Binder design against a DUF3846 domain-containing protein

Target, DUF3846 domain-containing protein from Streptomyces: MTDTHQRLALRIEATGRFELIDWPQPGGGTLNTLLTAIGCRTVDAVTISANLTMWLDDEGIVTGLPVNGGATALYAAHKPPHQTYHGTVVITGGTDHHGDTLPLTTDQITEIIEFHCTAGEAFIPRQRARRGM

Starting minibinder: PGPFEVYLRANAGNYPEDVVRWGQEAIELVKQFVAIDDALHEQEFPGDERARLEAERDALEQRVKELIVLIVYPEGQGRTLVNLAVMLLRLVL

Backbone model:
Amino acid sequence: MTDTHQRLALRIEATGRFELIDWPQPGGGTLNTLLTAIGCRTVDAVTISANLTMWLDDEGIVTGLPVNGGATALYAAHKPPHQTYHGTVVITGGTDHHGDTLPLTTDQITEIIEFHCTAGEAFIPRQRARRGM
Amino acid sequence: PGPFEVYLRANAGNYPEDVVRWGQEAIELVKQFVAIDDALHEQEFPGDERARLEAERDALEQRVKELIVLIVYPEGQGRTLVNLAVMLLRLVL
Repeated sequence: MTDTHQRLALRIEATGRFELIDWPQPGGGTLNTLLTAIGCRTVDAVTISANLTMWLDDEGIVTGLPVNGGATALYAAHKPPHQTYHGTVVITGGTDHHGDTLPLTTDQITEIIEFHCTAGEAFIPRQRARRGM
Repeated sequence: PGPFEVYLRANAGNYPEDVVRWGQEAIELVKQFVAIDDALHEQEFPGDERARLEAERDALEQRVKELIVLIVYPEGQGRTLVNLAVMLLRLVL
């Protein structure tokens, strides 16, 4: 298997549906990628952590987009929220020293997907519990 | 066999050959991961042998993560395959 250093971001819809999307190289239309994936004219960036950024419709609350439960839960896992987040979101890495938005790493993708898919599935035991702490 | 393995065997014809192959490899690597991790929790090993086993376990975990990303990346895999792949991933997390 060849090296799979794909540049990926995670698109999450308010319904909970998600997909991995290609993240362009710097200068390759990252803003247009966000506008298209989110379906908006103006994006807002919300810092989740030093290494995670959430992008969403800047006008989403005013225009009445539905609450994105998955995005709100992901934020809440890192910081105390004082608002909900609305509409389709895109999750990316942080910002490099040139100011460019980074794709997600493999570790970030798998951690977020596991969190997103299992937050409401209490019947699936976690690896840590299986190991008999 | 676990639910991902049972489902993949029964439904392989519904998915691209690469996705099936990645899933089969992930199943095998998780089995190897669990065997090494169980041994590390159940036995004492000399320091350099322990370090080697830990490195092998960690490499297996990373390769499983990469395979899961490959399985879920193409659109159209369907919620059932993705959810079961995440259940498999949890065995190494």

All structures and outcomes here come from computation rather than measurement.

Candidate 1. The binder edits are L to M at position 70 and V to L at position 86. L70, in helix 3, grazes target Q6; V86, in helix 4, rests against target E114 and C117. Applied to the starting design, the pair is predicted to be highly detrimental to binding. No reliable pose emerges. Leucine may crowd the valine's site, although either edit could be responsible.

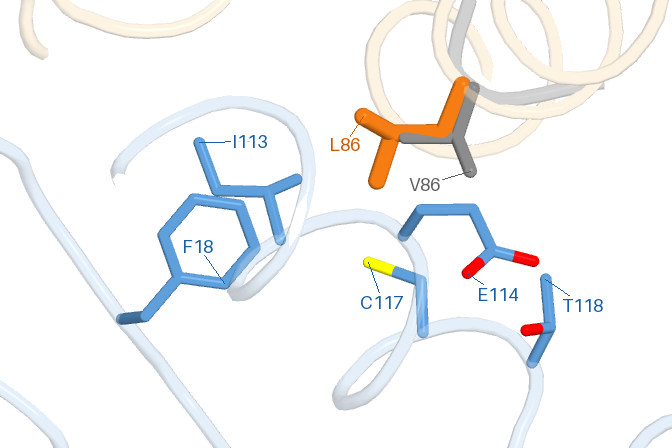
V to L at position 86, overlaid on the earlier pose, with the old side chain gray, the new one orange and target residues including E114 and C117 blue. Throughout, dashed lines are the polar contacts of just the one model drawn; only those that persist from model to model count as bonds in the text.

Candidate 2. The edits are E to D at position 66, L to F at position 67 and E to R at position 75. Binder E66 brushes target T106; the others have no lasting contact. Checked in silico, this looks like a major downgrade from the starting design. The binder's placement becomes uncertain, which such sparse contacts do not explain.

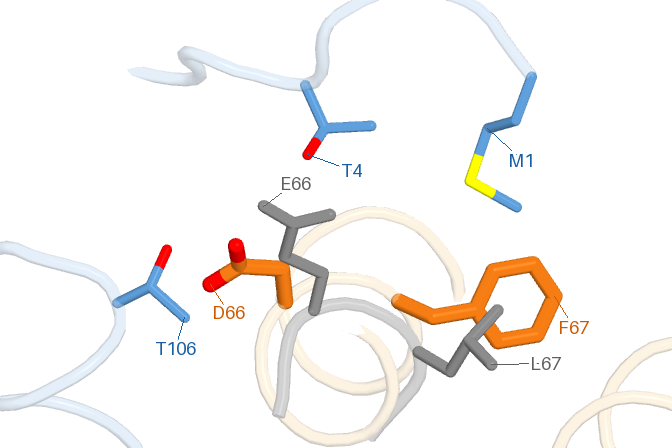
E to D at position 66 and L to F at position 67, on the earlier pose near target M1, T4 and T106.

Candidate 3. Next come Q to Y at position 62 and R to L at position 90. Binder Q62 just reaches target D107, while R90, in helix 4, forms a salt bridge with target E114 and lies against T118 and I124. Following these edits, the complex is predicted to be far less stable. There is no dependable pose, plausibly because leucine cannot pair with the glutamate's charge.

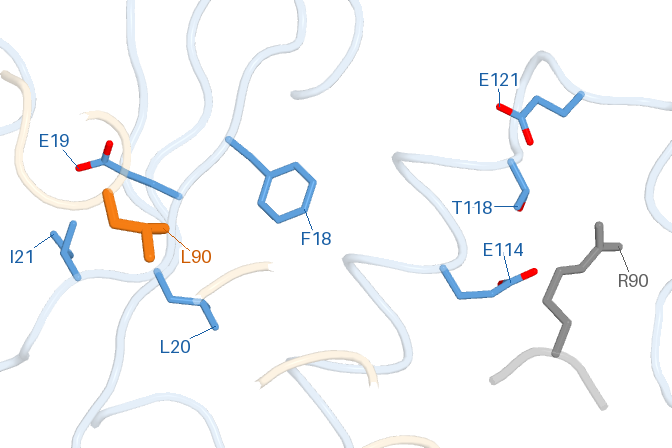
R to L at position 90, on the earlier pose near target E114, T118 and E121.

Candidate 4. The edits are K to M at position 65 and V to E at position 86. Binder K65, in helix 3, forms a salt bridge with target D107 and leans on T110; V86 meets target E114 and C117. The predicted binding verdict is strongly unfavorable. No clear pose results. Methionine removes a charge pair and glutamate may repel target E114, so both are suspects.

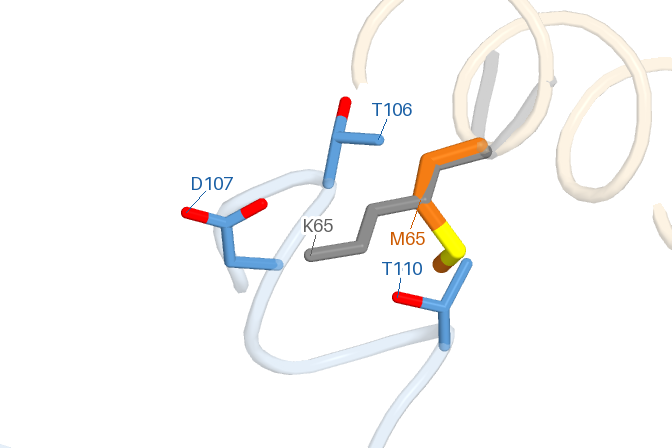
K to M at position 65, on the earlier pose near target T106, D107 and T110.

Candidate 5. K to Y at position 65 accompanies E to W at position 66. The lysine contacts target D107 and T110, and the glutamate skims target T106. These edits are predicted to harm binding severely. The binder finds no convincing placement, perhaps because two bulky rings cannot substitute for the salt bridge.

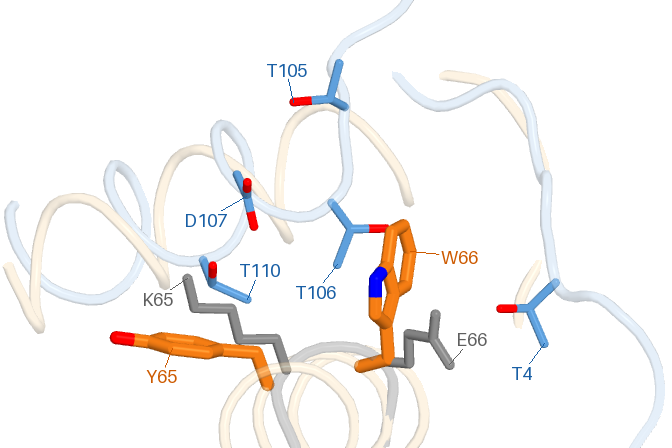
K to Y at position 65 and E to W at position 66, on the earlier pose near target T106, D107 and T110.

Candidate 6. The edits are Q to E at position 24, in helix 2, and G to D at position 78, in a loop. Neither original residue consistently touches the target. Checked in silico, the pair looks like an upgrade and becomes the running best. The new residues also lack steady contacts, but binder E66 now rests on target T4. The benefit may be indirect, through charge or loop shape.

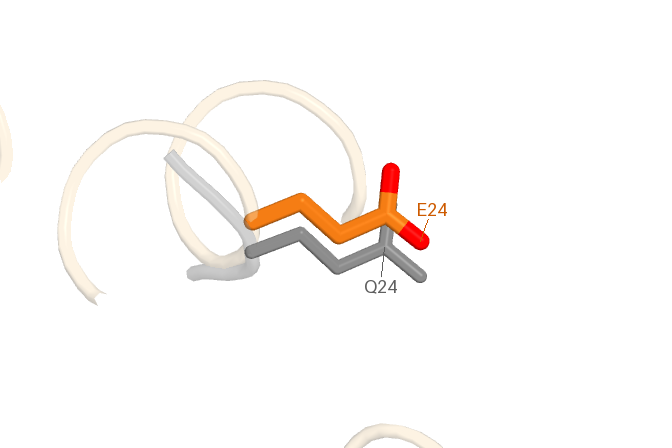
Q to E at position 24, with no target residue near enough to draw.

Candidate 7. The running best receives H to D at position 41 and Q to S at position 77. Binder H41 grazes target R130; loop residue Q77 hydrogen-bonds to target R17 and the F18 backbone. Following these edits, the modelled complex is much less stable. Neither replacement holds a contact, and serine is probably too short to make glutamine's bonds.

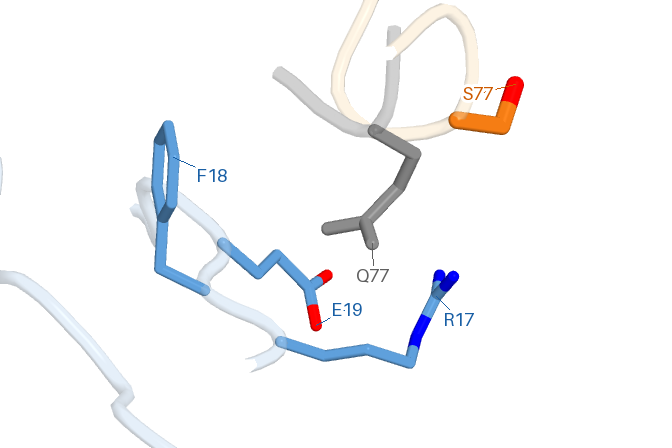
Q to S at position 77, beside target R17, F18 and E19.

Candidate 8. The edits are W to Y at position 22 and Y to I at position 73. Binder W22 brushes target T2. Y73, in helix 3, lies against target Q6, L8 and L20 and hydrogen-bonds to D22. The computed binding verdict is very unfavorable. I73 keeps only target L8, Y22 has no steady partner, the pose shifts and E66 leaves target T4. Isoleucine likely lacks the necessary reach, and it has no hydroxyl.

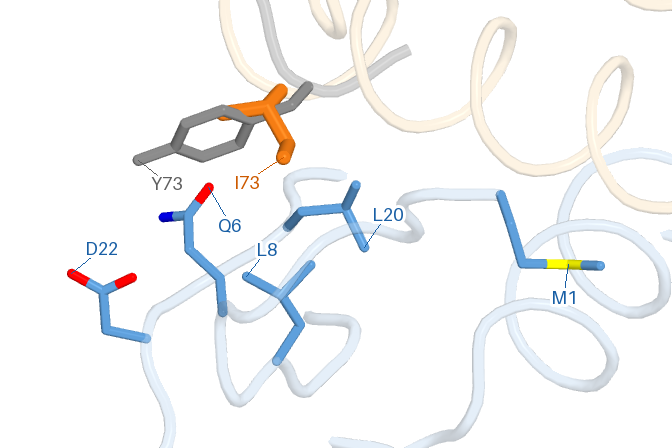
Y to I at position 73, among target Q6, L8, L20 and D22.

Candidate 9. This combines D to G at position 18, F to Y at position 33 and L to V at position 70. Only binder L70 has contacts, faint ones with target M1 and T2. Applied to the running best, the set is predicted to be very detrimental to binding. No trustworthy pose remains. The contacts do not explain this, though glycine could loosen helix 2.

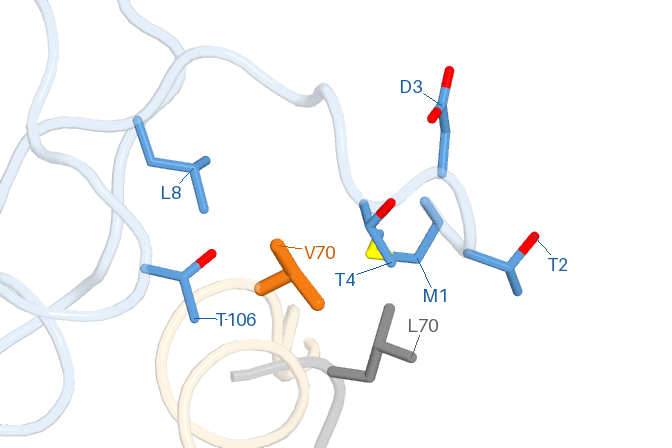
L to V at position 70, on the earlier pose near target M1, T2 and D3.

Candidate 10. The edits are F to L at position 33 and K to Q at position 65. Binder F33 has no regular target partner, whereas K65 engages target D107 and T110. In silico, this looks like a steep downgrade. The pose becomes uncertain, suggesting that a neutral amide cannot replace lysine's charge, although the other edit may contribute.

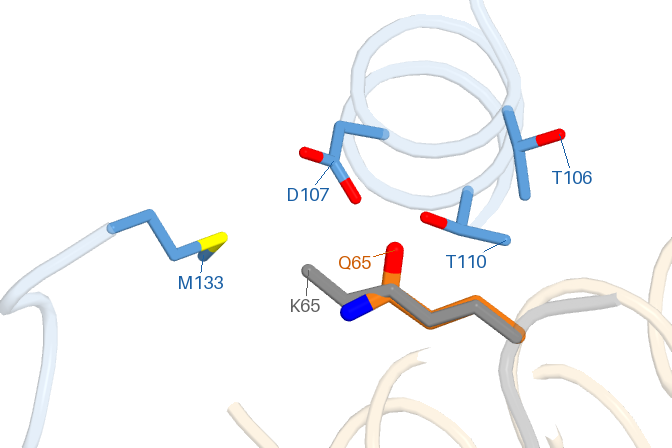
K to Q at position 65, on the earlier pose near target D107 and T110.

Candidate 11. K to E at position 65 joins E to I at position 66. The lysine meets target D107 and T110, and E66 rests on target T4. Following these edits, the complex is expected to be far less stable. No definite pose appears; an acid facing target D107 probably turns attraction into repulsion.

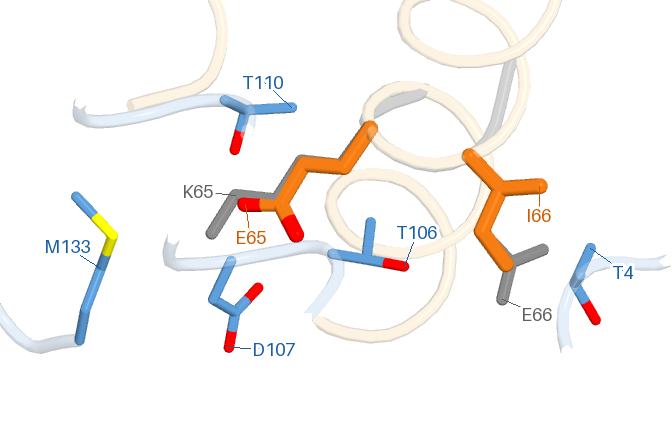
K to E at position 65 and E to I at position 66, on the earlier pose near target T4, D107 and T110.

Candidate 12. The edits are E to A at position 17, in helix 2, and E to M at position 75, in a loop. Neither glutamate steadily touches the target. The predicted binding verdict is favorable, and both edits carry forward. Their replacements make no lasting contacts either. Elsewhere, binder Y73 settles against target D22, Q77 hydrogen-bonds to target E19, and V72 loses target F18. Removing two negative charges may help near this acidic surface.

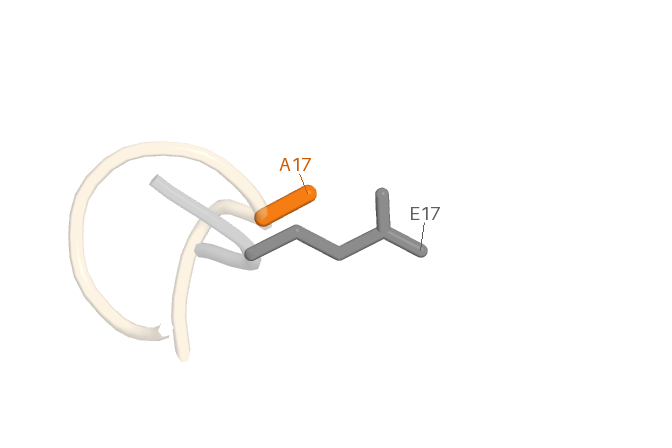
E to A at position 17, with no target residue near enough to draw.

Candidate 13. The edits are Q to R at position 62, G to S at position 76 and Q to E at position 77. Binder Q62 skims target T106 and D107, G76 grazes target F18, and Q77 hydrogen-bonds to target E19. Applied together, they are predicted to benefit binding, giving a new running best. S76 hydrogen-bonds to the target F18 backbone and nestles against F18 and E19. E77 forms a salt bridge with target R17, despite the like charge of nearby E19. V72 regains target F18, while R62 has no steady contact. The loop edits are the likelier contributors, but neither is tested alone.

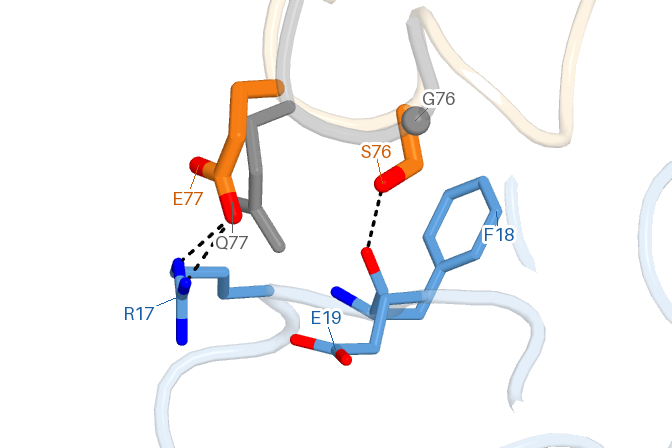
Q to E at position 77 and G to S at position 76, beside target R17, F18 and E19.

Candidate 14. This combines P to V at position 1, E to I at position 5 and K to T at position 65. Of these, only binder K65 engages the target, at D107 and T110. Checked in silico, the set looks like a large downgrade. No reliable pose survives, probably because short, neutral threonine cannot keep the salt bridge.

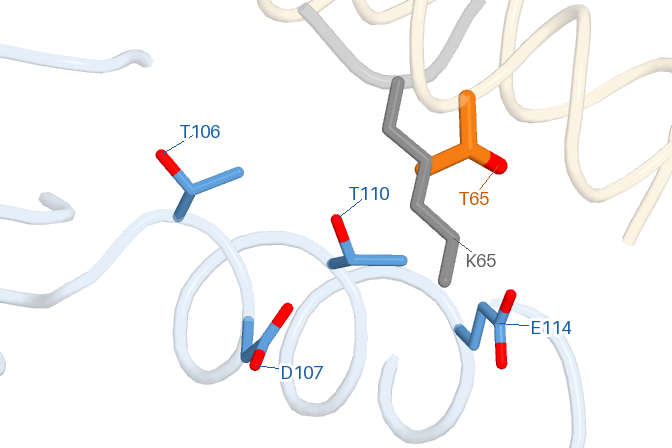
K to T at position 65, near target D107, T110 and E114.

Candidate 15. The edits are F to Y at position 33 and Y to F at position 73. Binder F33 lacks steady target contact; Y73 covers target L8 and L20 and hydrogen-bonds to D22. Following the pair, the modelled complex is much less stable. F73 lies against target H5, L8 and L20 without the hydrogen bond. The pose shifts, and E77 moves away from target E19. The hydroxyl may help position the binder, though an effect from position 33 remains possible.

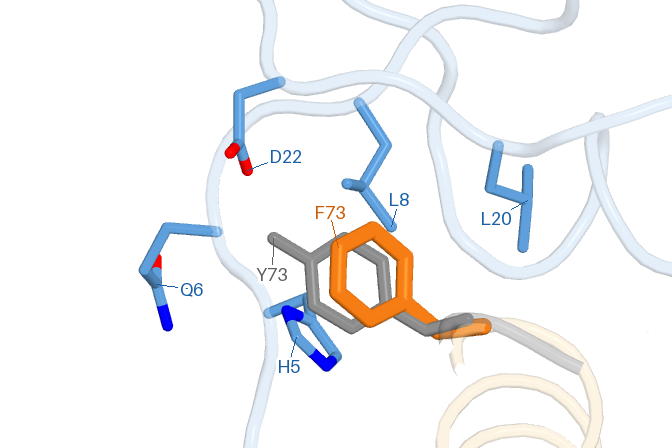
Y to F at position 73, among target H5, L8, L20 and D22.

Candidate 16. H to E at position 41, in helix 2, accompanies L to E at position 91, in helix 4. Neither residue maintains a target contact in the running best. The predicted binding verdict is roughly neutral, and the edits are not kept. Neither glutamate gains a partner, which may explain the tolerance.

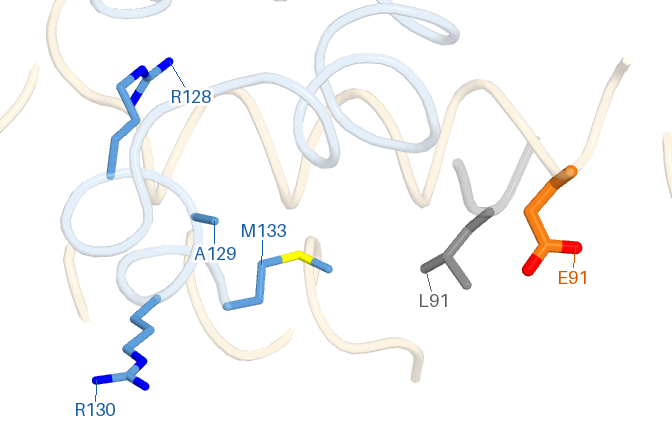
L to E at position 91, near target R128, R130 and M133.

Candidate 17. The edits are L to H at position 70 and L to V at position 88. Binder L70 now rests on target D3; L88 has no regular target contact. Applied to this binder, they are predicted to be detrimental to binding. H70 only grazes target D3, and V88 gains nothing. Looser packing at position 70 may account for the decline.

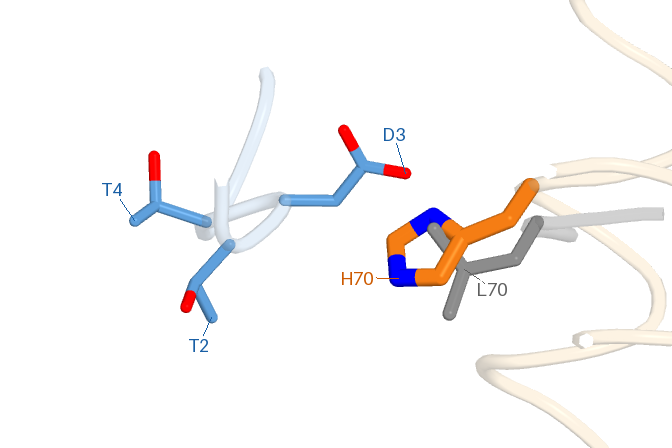
L to H at position 70, beside target T2, D3 and T4.

Candidate 18. W to R at position 22 comes with K to Q at position 65. Binder W22 has no steady target partner, while K65 still holds target D107 and T110. Checked in silico, this looks like a severe downgrade. The placement is unresolved, again consistent with a lost salt bridge, though replacing tryptophan could also disturb the fold.

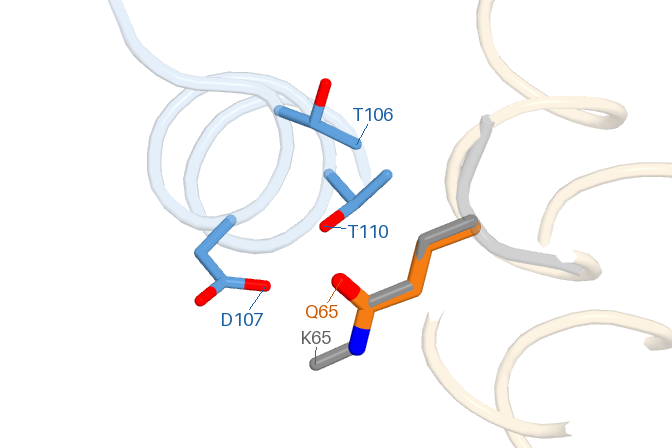
K to Q at position 65, on the earlier pose near target T106, D107 and T110.

Candidate 19. The edits are E to V at position 66 and V to I at position 69, both in helix 3. Binder E66 lightly touches target T4 and T106, and V69 sits against target I109. The computed binding verdict is strongly unfavorable. V66 brushes target D3, T4 and T106, and I69 meets target T106, I109 and T110. However, the pose shifts and S76 loses its hydrogen bond and packing with target F18. The larger isoleucine may gain local contact at the loop's expense.

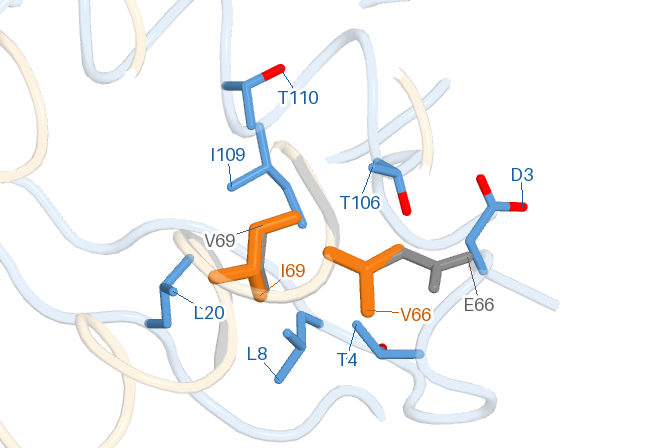
V to I at position 69 and E to V at position 66, near target T4, T106, I109 and T110.

The overall best is candidate 13, predicted to bind far better than the start. It carries E to A at position 17, Q to E at 24, Q to R at 62, E to M at 75, G to S at 76, Q to E at 77 and G to D at 78.

Final sequence: PGPFEVYLRANAGNYPADVVRWGEEAIELVKQFVAIDDALHEQEFPGDERARLEAERDALERRVKELIVLIVYPMSEDRTLVNLAVMLLRLVL

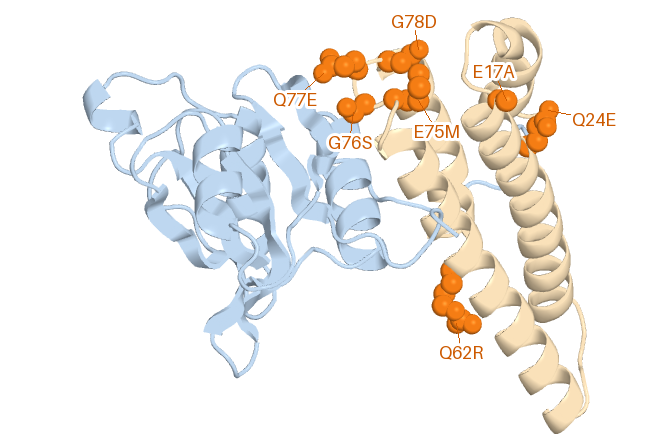
The final complex, with the target pale blue, the binder pale orange and side chains that differ from the start as orange spheres.

Because edits always come in groups, preferences at single positions are inferences. On binder helix 3, the predictions favor a positive K65 opposite target D107, a compact hydrophobic V69 against target I109, and Y73 with its ring on target L8 and L20 and its hydroxyl at D22. In support, binder R63 pairs with target D3, L70 rests on that same aspartate, and V72 covers target F18 and L20.

In the following loop, they favor a small hydrogen-bonding S76 at the target F18 backbone and an acidic E77 facing target R17. On helix 4, binder R79 bonds to the target G16 backbone and joins V82 against target F18. A small nonpolar V86 fits against target E114 and C117, a positive R90 pairs with target E114, and L89 and L93 lie against target T110 and E114, respectively.

The predictions argue against removing the positive charges at binder positions 65 and 90, enlarging the valines at 69 and 86, giving up the tyrosine at 73 or shortening residue 77. Positions 22, 33, 66 and 70 also call for caution: their target contacts are modest or absent, yet every candidate that alters them is predicted to bind less well.